A binder to this site on gamma-aminobutyric acid receptor-associated protein-like 2 (GABARAPL2) has to cover aromatic and aliphatic side chains while accommodating the charged residues scattered among them. Burying the former is generally favorable, whereas burying a charge without a partner is costly. The nanobody (VHH) variants below are compared on this mixed surface. Every structure is computed, and every statement about binding is inferred from those models rather than measured.

Target sequence: MKWMFKEDHSLEHRCVESAKIRNKYPDRVPVIVEKVSGSQIVDIDKRKYLVPSDITVAQFMWIIRKRIQLPSEKAIFLFVDKTVPQSSLTMGQLYEKEKDEDGFLYVAYSGENTFGY

Starting nanobody: EVQLVESGGGLVQPGGSLRLSCAASGRSISTFILAWYRQAPGKGRELVAGISMSGRTAYADSVKGRFTISRDNAKNTLYLQMNSLRPEDTAVYYCAALVIRPPGAPGGFPVIEKYWGQGTLVTVSS

Computed backbone of the complex, before any changes:
Amino acid sequence: MKWMFKEDHSLEHRCVESAKIRNKYPDRVPVIVEKVSGSQIVDIDKRKYLVPSDITVAQFMWIIRKRIQLPSEKAIFLFVDKTVPQSSLTMGQLYEKEKDEDGFLYVAYSGENTFGY
Amino acid sequence: EVQLVESGGGLVQPGGSLRLSCAASGRSISTFILAWYRQAPGKGRELVAGISMSGRTAYADSVKGRFTISRDNAKNTLYLQMNSLRPEDTAVYYCAALVIRPPGAPGGFPVIEKYWGQGTLVTVSS
């Protein structure tokens, strides 16, 4: 998947920013949220989030639903490295397991239960 | 600002039941994601149950099928019904609210704020 955040910011800038965030907010993790290319779901208005490490993936999904004003009957799926993360993991556990080399955790969302290829 | 006050904790025998309440004041809870966390002596806080603004729920594996989270937006109150209690459920139980705030400055992050109650003690012992 092509991440607009990576297109817009050099690796050096991303590394410096994530390190600064982690130093200033040790109980939070920096997360990038972008729509899977080609999905029909609504685009998110902000892609950069500072997320408490002790909330779960399920709670974070609820935050994203609210942010895009997704109707309660519509499905959303979150993907990290093309796989659906276990909803009971904390965002801190997910971050340590799946963070990018630049120190951000990248989360894609889609209206379909398939990662776009 | 929001203030959260838990009640309903106490001493109960194994197999018993308790109902916890969390009264919110200062702001309506209708736009919050709400949760119960617990902290046993010498351990970190862990999520017990969460409920979204639309009523979607999620539970820790250790309490699934025994605990039920619910919310009453009209009464500005969150509940946790705890059934089939076990000694390992002994902990201080905390109410928490999550809200997204817009960035305070250009180029900043949306901030997910978390508000905590003071806690209510639940002791399960024979």

Residues are numbered sequentially along each chain, without an antibody numbering scheme. Each round changes the best nanobody so far, called the reference, and is judged against it.

## Round 1: positions 53, 113 and 114

The changes are Met53→Val in CDR2 and Glu113→Asp and Lys114→Ala in CDR3. Met53 rests against target Lys66, Glu113 grazes target Arg28, and Lys114 contacts target Pro52 and forms a salt bridge with target Asp54. The variant ranks far worse and is dropped. It yields no reliable model of the complex, so the lost salt bridge is only one possible cause.

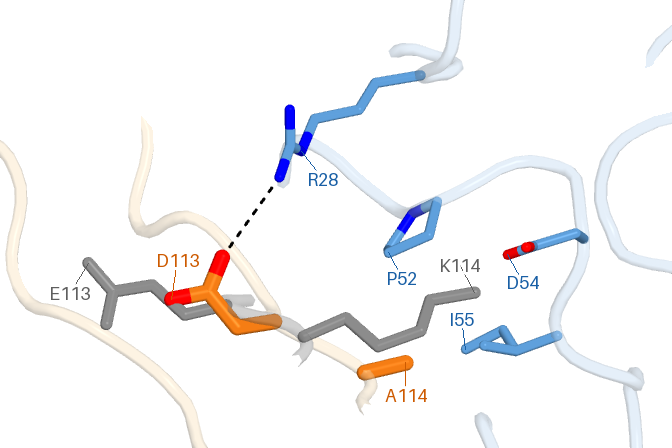
Lys114→Ala and Glu113→Asp near target Arg28, Pro52 and Asp54, with old side chains gray, new ones orange and target residues blue. Only one of the repeated predictions is pictured each time, with dashes for its possible hydrogen bonds; the text follows the consensus of the predictions, so the two can differ.

## Round 2: position 109

Phe109→Trp enlarges a CDR3 ring that lies against target Ile21, Lys48, Tyr49 and Leu50. Predicted binding is essentially unchanged, and Phe109 stays. The indole trades Ile21 for target Glu17, Pro30 and Phe104, but this wider reach brings no evident advantage.

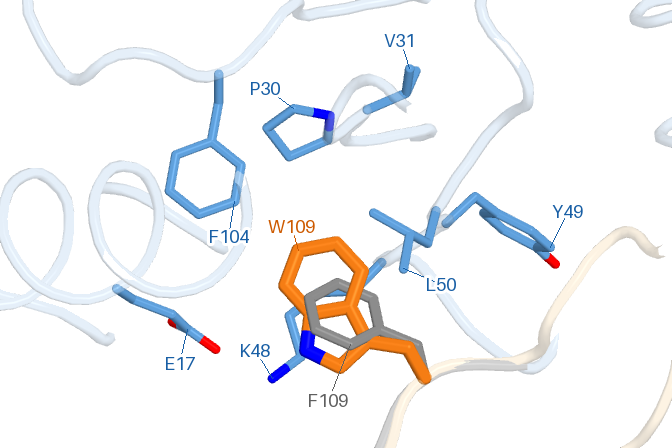
Phe109→Trp among target Glu17, Pro30, Leu50 and Phe104.

## Round 3: positions 50, 51 and 109

Gly50→Asn and Ile51→Phe alter CDR2 residues that only brush target Trp62, while Phe109→Tyr adds a hydroxyl to the ring beside target Ile21 and Leu50. Together they are predicted to impair binding and are not kept. The nanobody cannot be placed with confidence, leaving both CDR2 crowding and a poorly accommodated hydroxyl as possibilities.

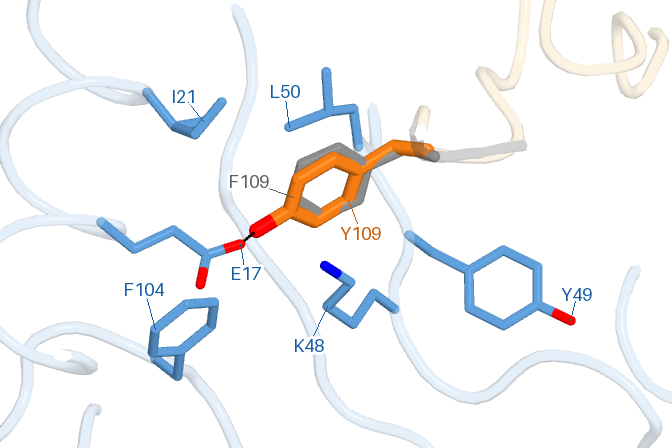
Phe109→Tyr beside target Ile21, Lys48, Tyr49 and Leu50.

## Round 4: positions 56, 98 and 100

This round combines Arg56→Ser, Leu98→Ile and Ile100→Ala. Arg56 in CDR2 lies on target Trp62 and hydrogen-bonds to the backbone of target Ser72, close to the like charge of target Arg65. In CDR3, Leu98 touches target Ile55 and Gln59, and Ile100 touches target Ile63. The ranking is about level, so the reference stands.

Ser56 retains only Trp62, Ile98 retains only Ile55, and Ala100 scarcely reaches the target. Framework Leu47 also loses target Thr56. A new backbone hydrogen bond between binder Ile112 and target Leu50, along with reduced charge repulsion, may offset these losses.

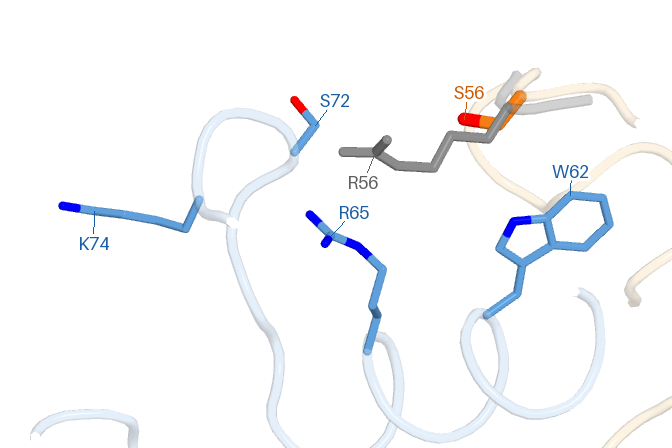
Arg56→Ser near target Trp62, Arg65 and Ser72.

## Round 5: positions 56, 100 and 109

Arg56→Ser now accompanies Ile100→Leu and Phe109→His, replacing side chains that contact target Trp62, Ile63 and the Ile21/Leu50 patch, respectively. There is no appreciable shift in rank, and none is adopted. Ser56 still meets Trp62, Leu100 adds target Tyr49 and Arg67, and His109 holds only target Lys48 and Leu50. Gains and losses may cancel, although their separate sizes are unknown.

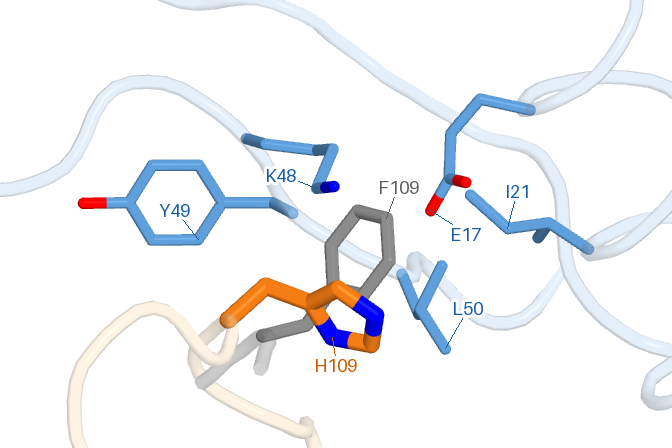
Phe109→His beside target Ile21, Lys48 and Leu50.

## Round 6: positions 103, 109 and 114

CDR3 receives Pro103→Gly, Phe109→Gly and Lys114→Arg. Pro103 has no persistent target contact, Phe109 covers the target's Ile21/Leu50 patch, and Lys114 pairs with target Asp54. This variant ranks better and becomes the reference.

Arg114 preserves the salt bridge, Gly103 remains without a steady partner, and Gly109 merely skims target Lys48. Binder Pro106 gains target Tyr25, while binder Leu98 and Ile112 lose target Gln59 and Phe60, respectively. The contacts alone do not explain the gain. The glycines may let the loop settle more favorably, but no single change can be credited.

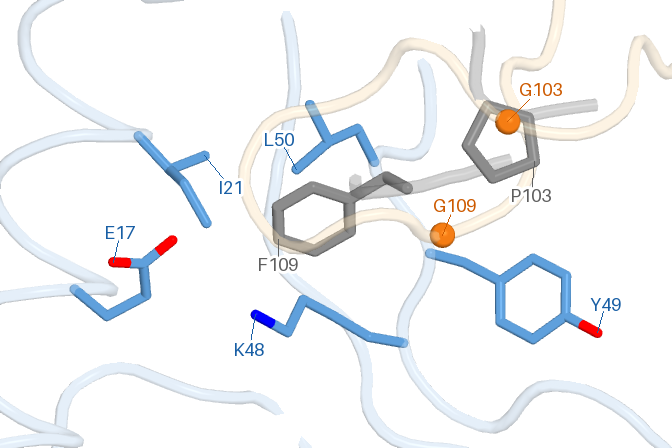
Phe109→Gly and Pro103→Gly, with target Ile21, Lys48, Tyr49 and Leu50.

## Round 7: position 56

Arg56→Asn shortens and neutralizes the side chain that spans target Trp62 and Ser72. The change is predicted to impair binding, so arginine is retained. Asn56 touches Trp62 but lacks the Ser72 hydrogen bond, and binder Ile100 loses a contact with target Lys66. Arginine's reach may be worth its proximity to target Arg65. Serine also lacked that bond in rounds 4 and 5, where accompanying changes could have masked a cost.

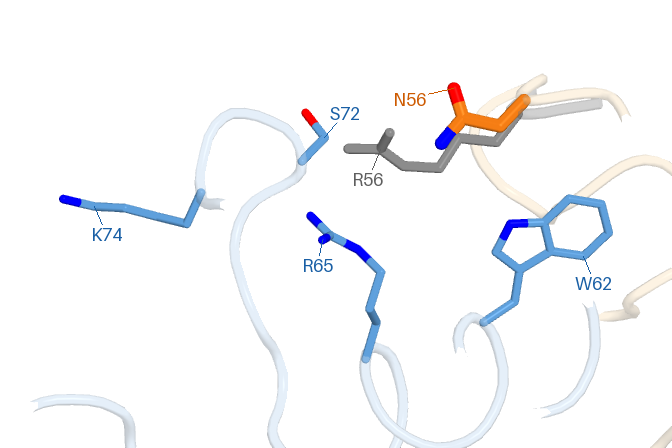
Arg56→Asn near target Trp62, Arg65 and Ser72.

## Round 8: position 52

Ser52→Leu places a larger, nonpolar group where CDR2 meets target Trp62. The result ranks far worse, and serine stays. No dependable bound arrangement emerges. Because binder Ile33, Arg56 and Ala58 also surround this tryptophan, there is plausibly too little room for leucine.

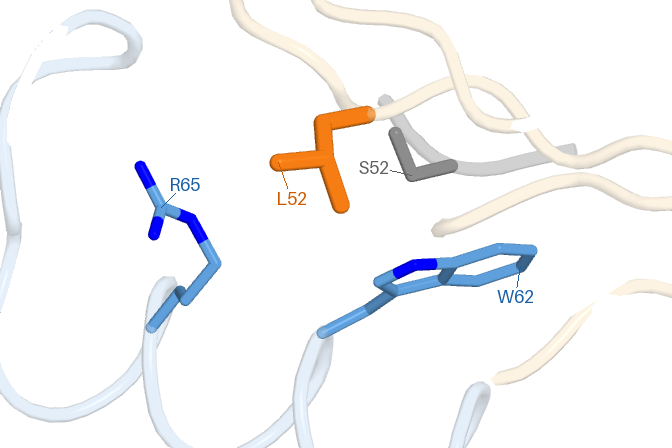
Ser52→Leu beside target Trp62 and Arg65.

## Round 9: position 106

Pro106→Trp replaces a CDR3 residue lying against target Tyr25 and Leu50. It is predicted to improve binding and is carried forward.

Trp106 contacts target Glu17 and Ile21 on a helix, Pro30, Lys48, Tyr49 and Leu50 on strands, and Phe104 on a loop, and it hydrogen-bonds to Glu17. An indole probably suits this pocket because it combines a broad nonpolar face with a hydrogen-bond donor. Trp109 reached much the same surface in round 2 without that bond and without benefit, suggesting that the ring's point of attachment matters.

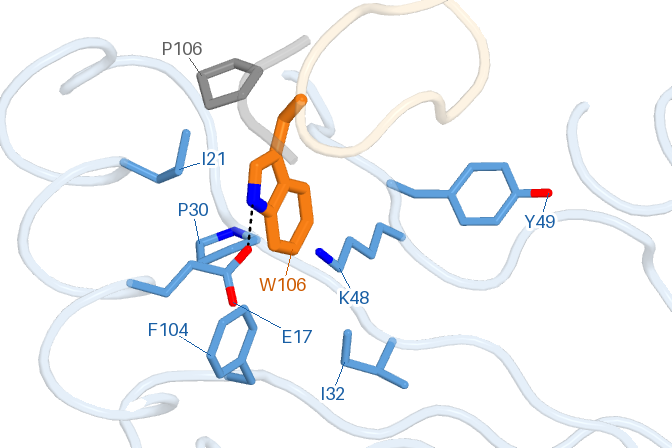
Pro106→Trp among target Glu17, Ile21, Pro30 and Phe104.

## Round 10: positions 51, 106 and 112

Ile51→Ala, Trp106→Asp and Ile112→Tyr are made together. Ile51 is marginal to target Trp62, and Trp106 occupies the pocket. Ile112 contacts target Val51, Pro52 and Ile63 and makes a backbone hydrogen bond to target Arg28. The combination ranks far worse and is discarded.

Asp106 turns to target Lys24 and Tyr25, forming a salt bridge and a hydrogen bond. Tyr112 gains a backbone bond to target Leu50 but keeps only Ile63 of its former partners, and Ala51 remains peripheral. The new polar contacts probably cannot repay the lost nonpolar burial, though the penalty cannot be assigned to one change.

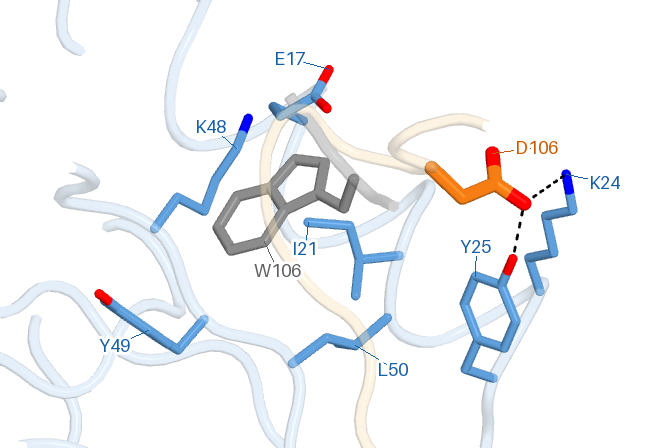
Trp106→Asp with target Glu17, Ile21, Lys24 and Tyr25.

## Round 11: position 108

Gly108→Arg adds a long cationic side chain where CDR3 lightly touches target Lys46. Predicted binding is strongly impaired, and the reference is unchanged. Arg108 still hardly engages Lys46, and binder Glu113 even gains a salt bridge with target Arg28, so the contacts do not account for the drop. Lost backbone freedom or repulsion from nearby target lysines could contribute.

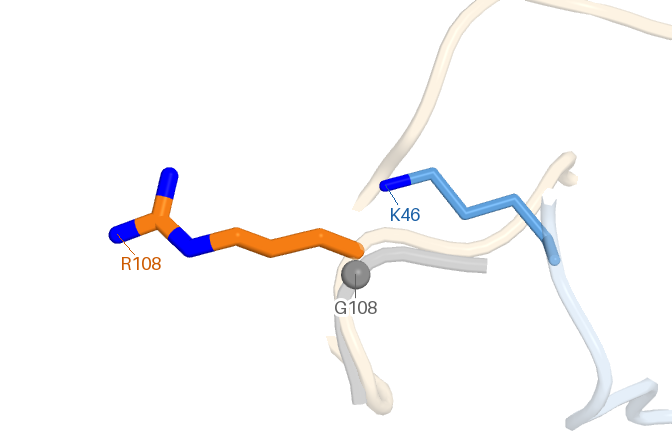
Gly108→Arg near target Lys46.

## Round 12: position 109

Gly109→His returns a ring to a position now in only faint contact with target Lys46 and Lys48. It ranks worse, so glycine remains.

His109 lies against Lys48, and binder Pro110 and Ile112 form backbone hydrogen bonds with target Leu50. However, binder Tyr37 loses its bond to the backbone of target Asp54, and binder Leu98 and Pro110 lose target Ile55 and Arg67, respectively. Histidine was tolerated in the round 5 combination, but in the present loop it appears to shift the interface unfavorably.

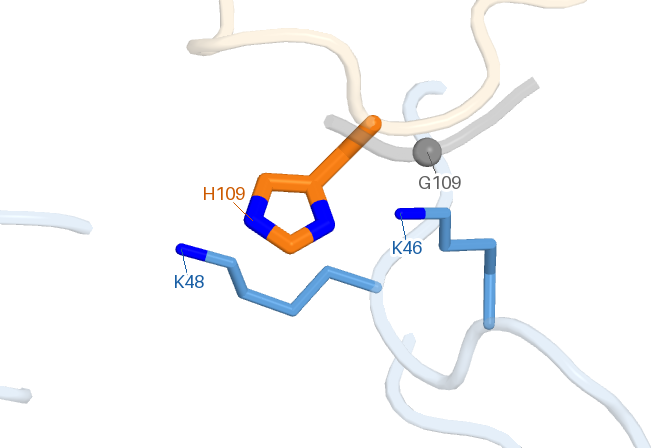
Gly109→His near target Lys46 and Lys48.

## Round 13: position 108

Gly108→Val puts an uncharged, branched residue in place of the glycine bordering target Lys46. The variant ranks far worse and is set aside. Val108 contacts target Lys48 and binder Leu98 regains target Gln59, neither of which explains the decline. Since valine and arginine both fare badly, a need for glycine's small size or backbone geometry is likelier than a charge effect alone.

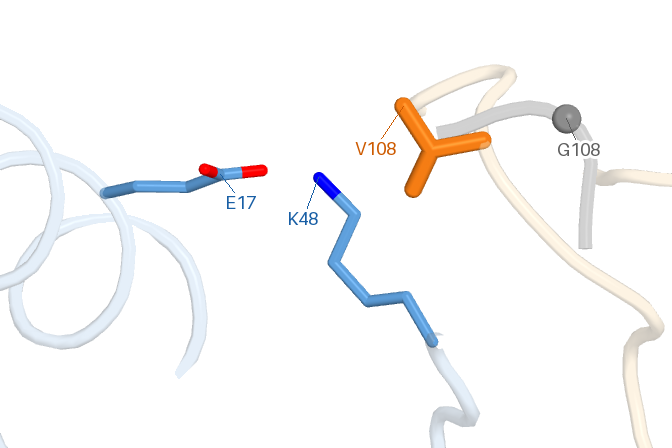
Gly108→Val near target Glu17 and Lys48.

## Round 14: position 53

Met53→Glu introduces a negative charge where CDR2 rests on target Lys66. Binding is predicted to improve, and Glu53 joins the reference. It keeps the Lys66 contact, while binder Arg56 now also leans on target Arg65. No salt bridge is modelled for Glu53, but a carboxylate plausibly complements the target's basic helical stretch of Arg65, Lys66 and Arg67.

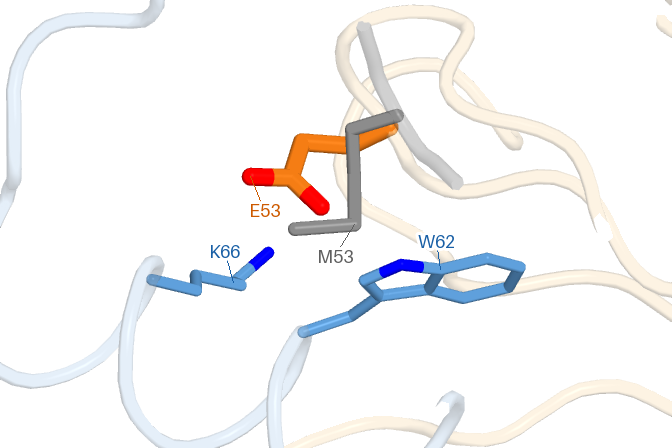
Met53→Glu beside target Trp62 and Lys66.

## Round 15: position 106

Trp106→Pro restores the starting residue, removing the indole that bonds to target Glu17 and reaches target Phe104. The reversion ranks worse, and tryptophan is kept. Pro106 touches only target Lys24 and Tyr25. This isolated change mirrors round 9 and supports the inference that filling the pocket from this position is favorable.

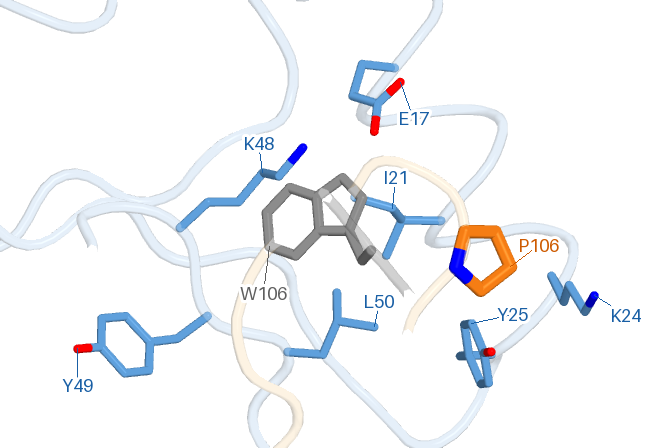
Trp106→Pro with target Glu17, Ile21, Lys24 and Tyr25.

## Round 16: position 107

Gly107→Ser adds a small polar side chain to a CDR3 residue that just reaches target Lys48. The change is predicted to impair binding and is not retained. Ser107 hydrogen-bonds to Lys48, binder Glu113 pairs with target Arg28, and binder Arg114 gains target Ile55. These additions leave the result unexplained, although the loop next to Trp106 may need a conformation that glycine adopts more easily.

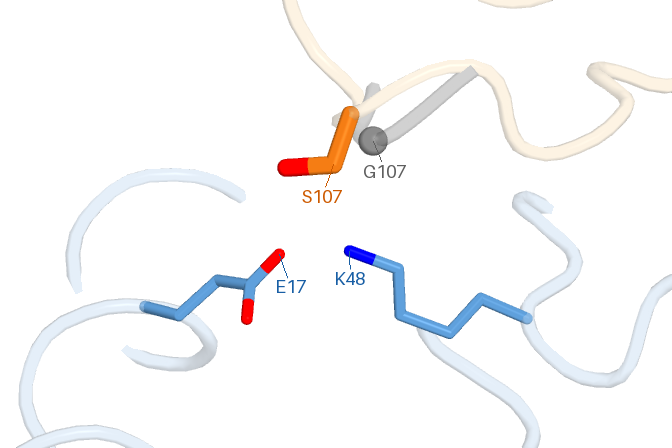
Gly107→Ser near target Glu17 and Lys48.

## Final design and site preferences

The best design is the reference from round 14, which ranks far better than the start. It carries Met53→Glu, Pro103→Gly, Pro106→Trp, Phe109→Gly and Lys114→Arg, and its interface is predicted with confidence.

Final nanobody: EVQLVESGGGLVQPGGSLRLSCAASGRSISTFILAWYRQAPGKGRELVAGISESGRTAYADSVKGRFTISRDNAKNTLYLQMNSLRPEDTAVYYCAALVIRPGGAWGGGPVIERYWGQGTLVTVSS

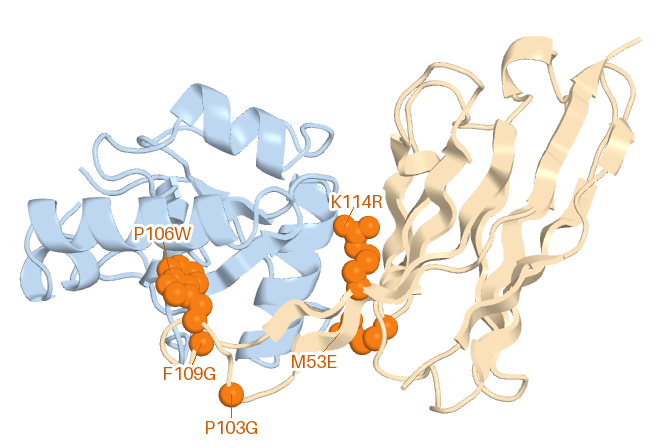
The whole final complex, with the target pale blue, the binder pale orange and side chains that differ from the start as orange spheres.

The predictions favor a binder that engages both the pocket around target Ile21, Leu50 and Phe104 and the helix bearing target Trp62. The pocket prefers tryptophan at binder position 106, hydrogen-bonded to target Glu17 and followed by glycines at 107 to 109. The helix prefers a small residue at binder position 52, glutamate at 53 beside target Lys66, and arginine over asparagine at 56.

Between and beside these regions, nonpolar binder Ile33, Leu98, Ile100 and Ile112 cover target Pro52, Ile55 and Ile63, while binder Tyr37 and a cation at 114 engage target Asp54. These roles rest mainly on modelled contacts, since none was tested alone.

The predictions disfavor bulk at position 52, proline or probably aspartate at 106, and added side chains in the glycine run. Extra hydrogen bonds and salt bridges are not sufficient grounds for a change, as several variants gain them and still rank worse.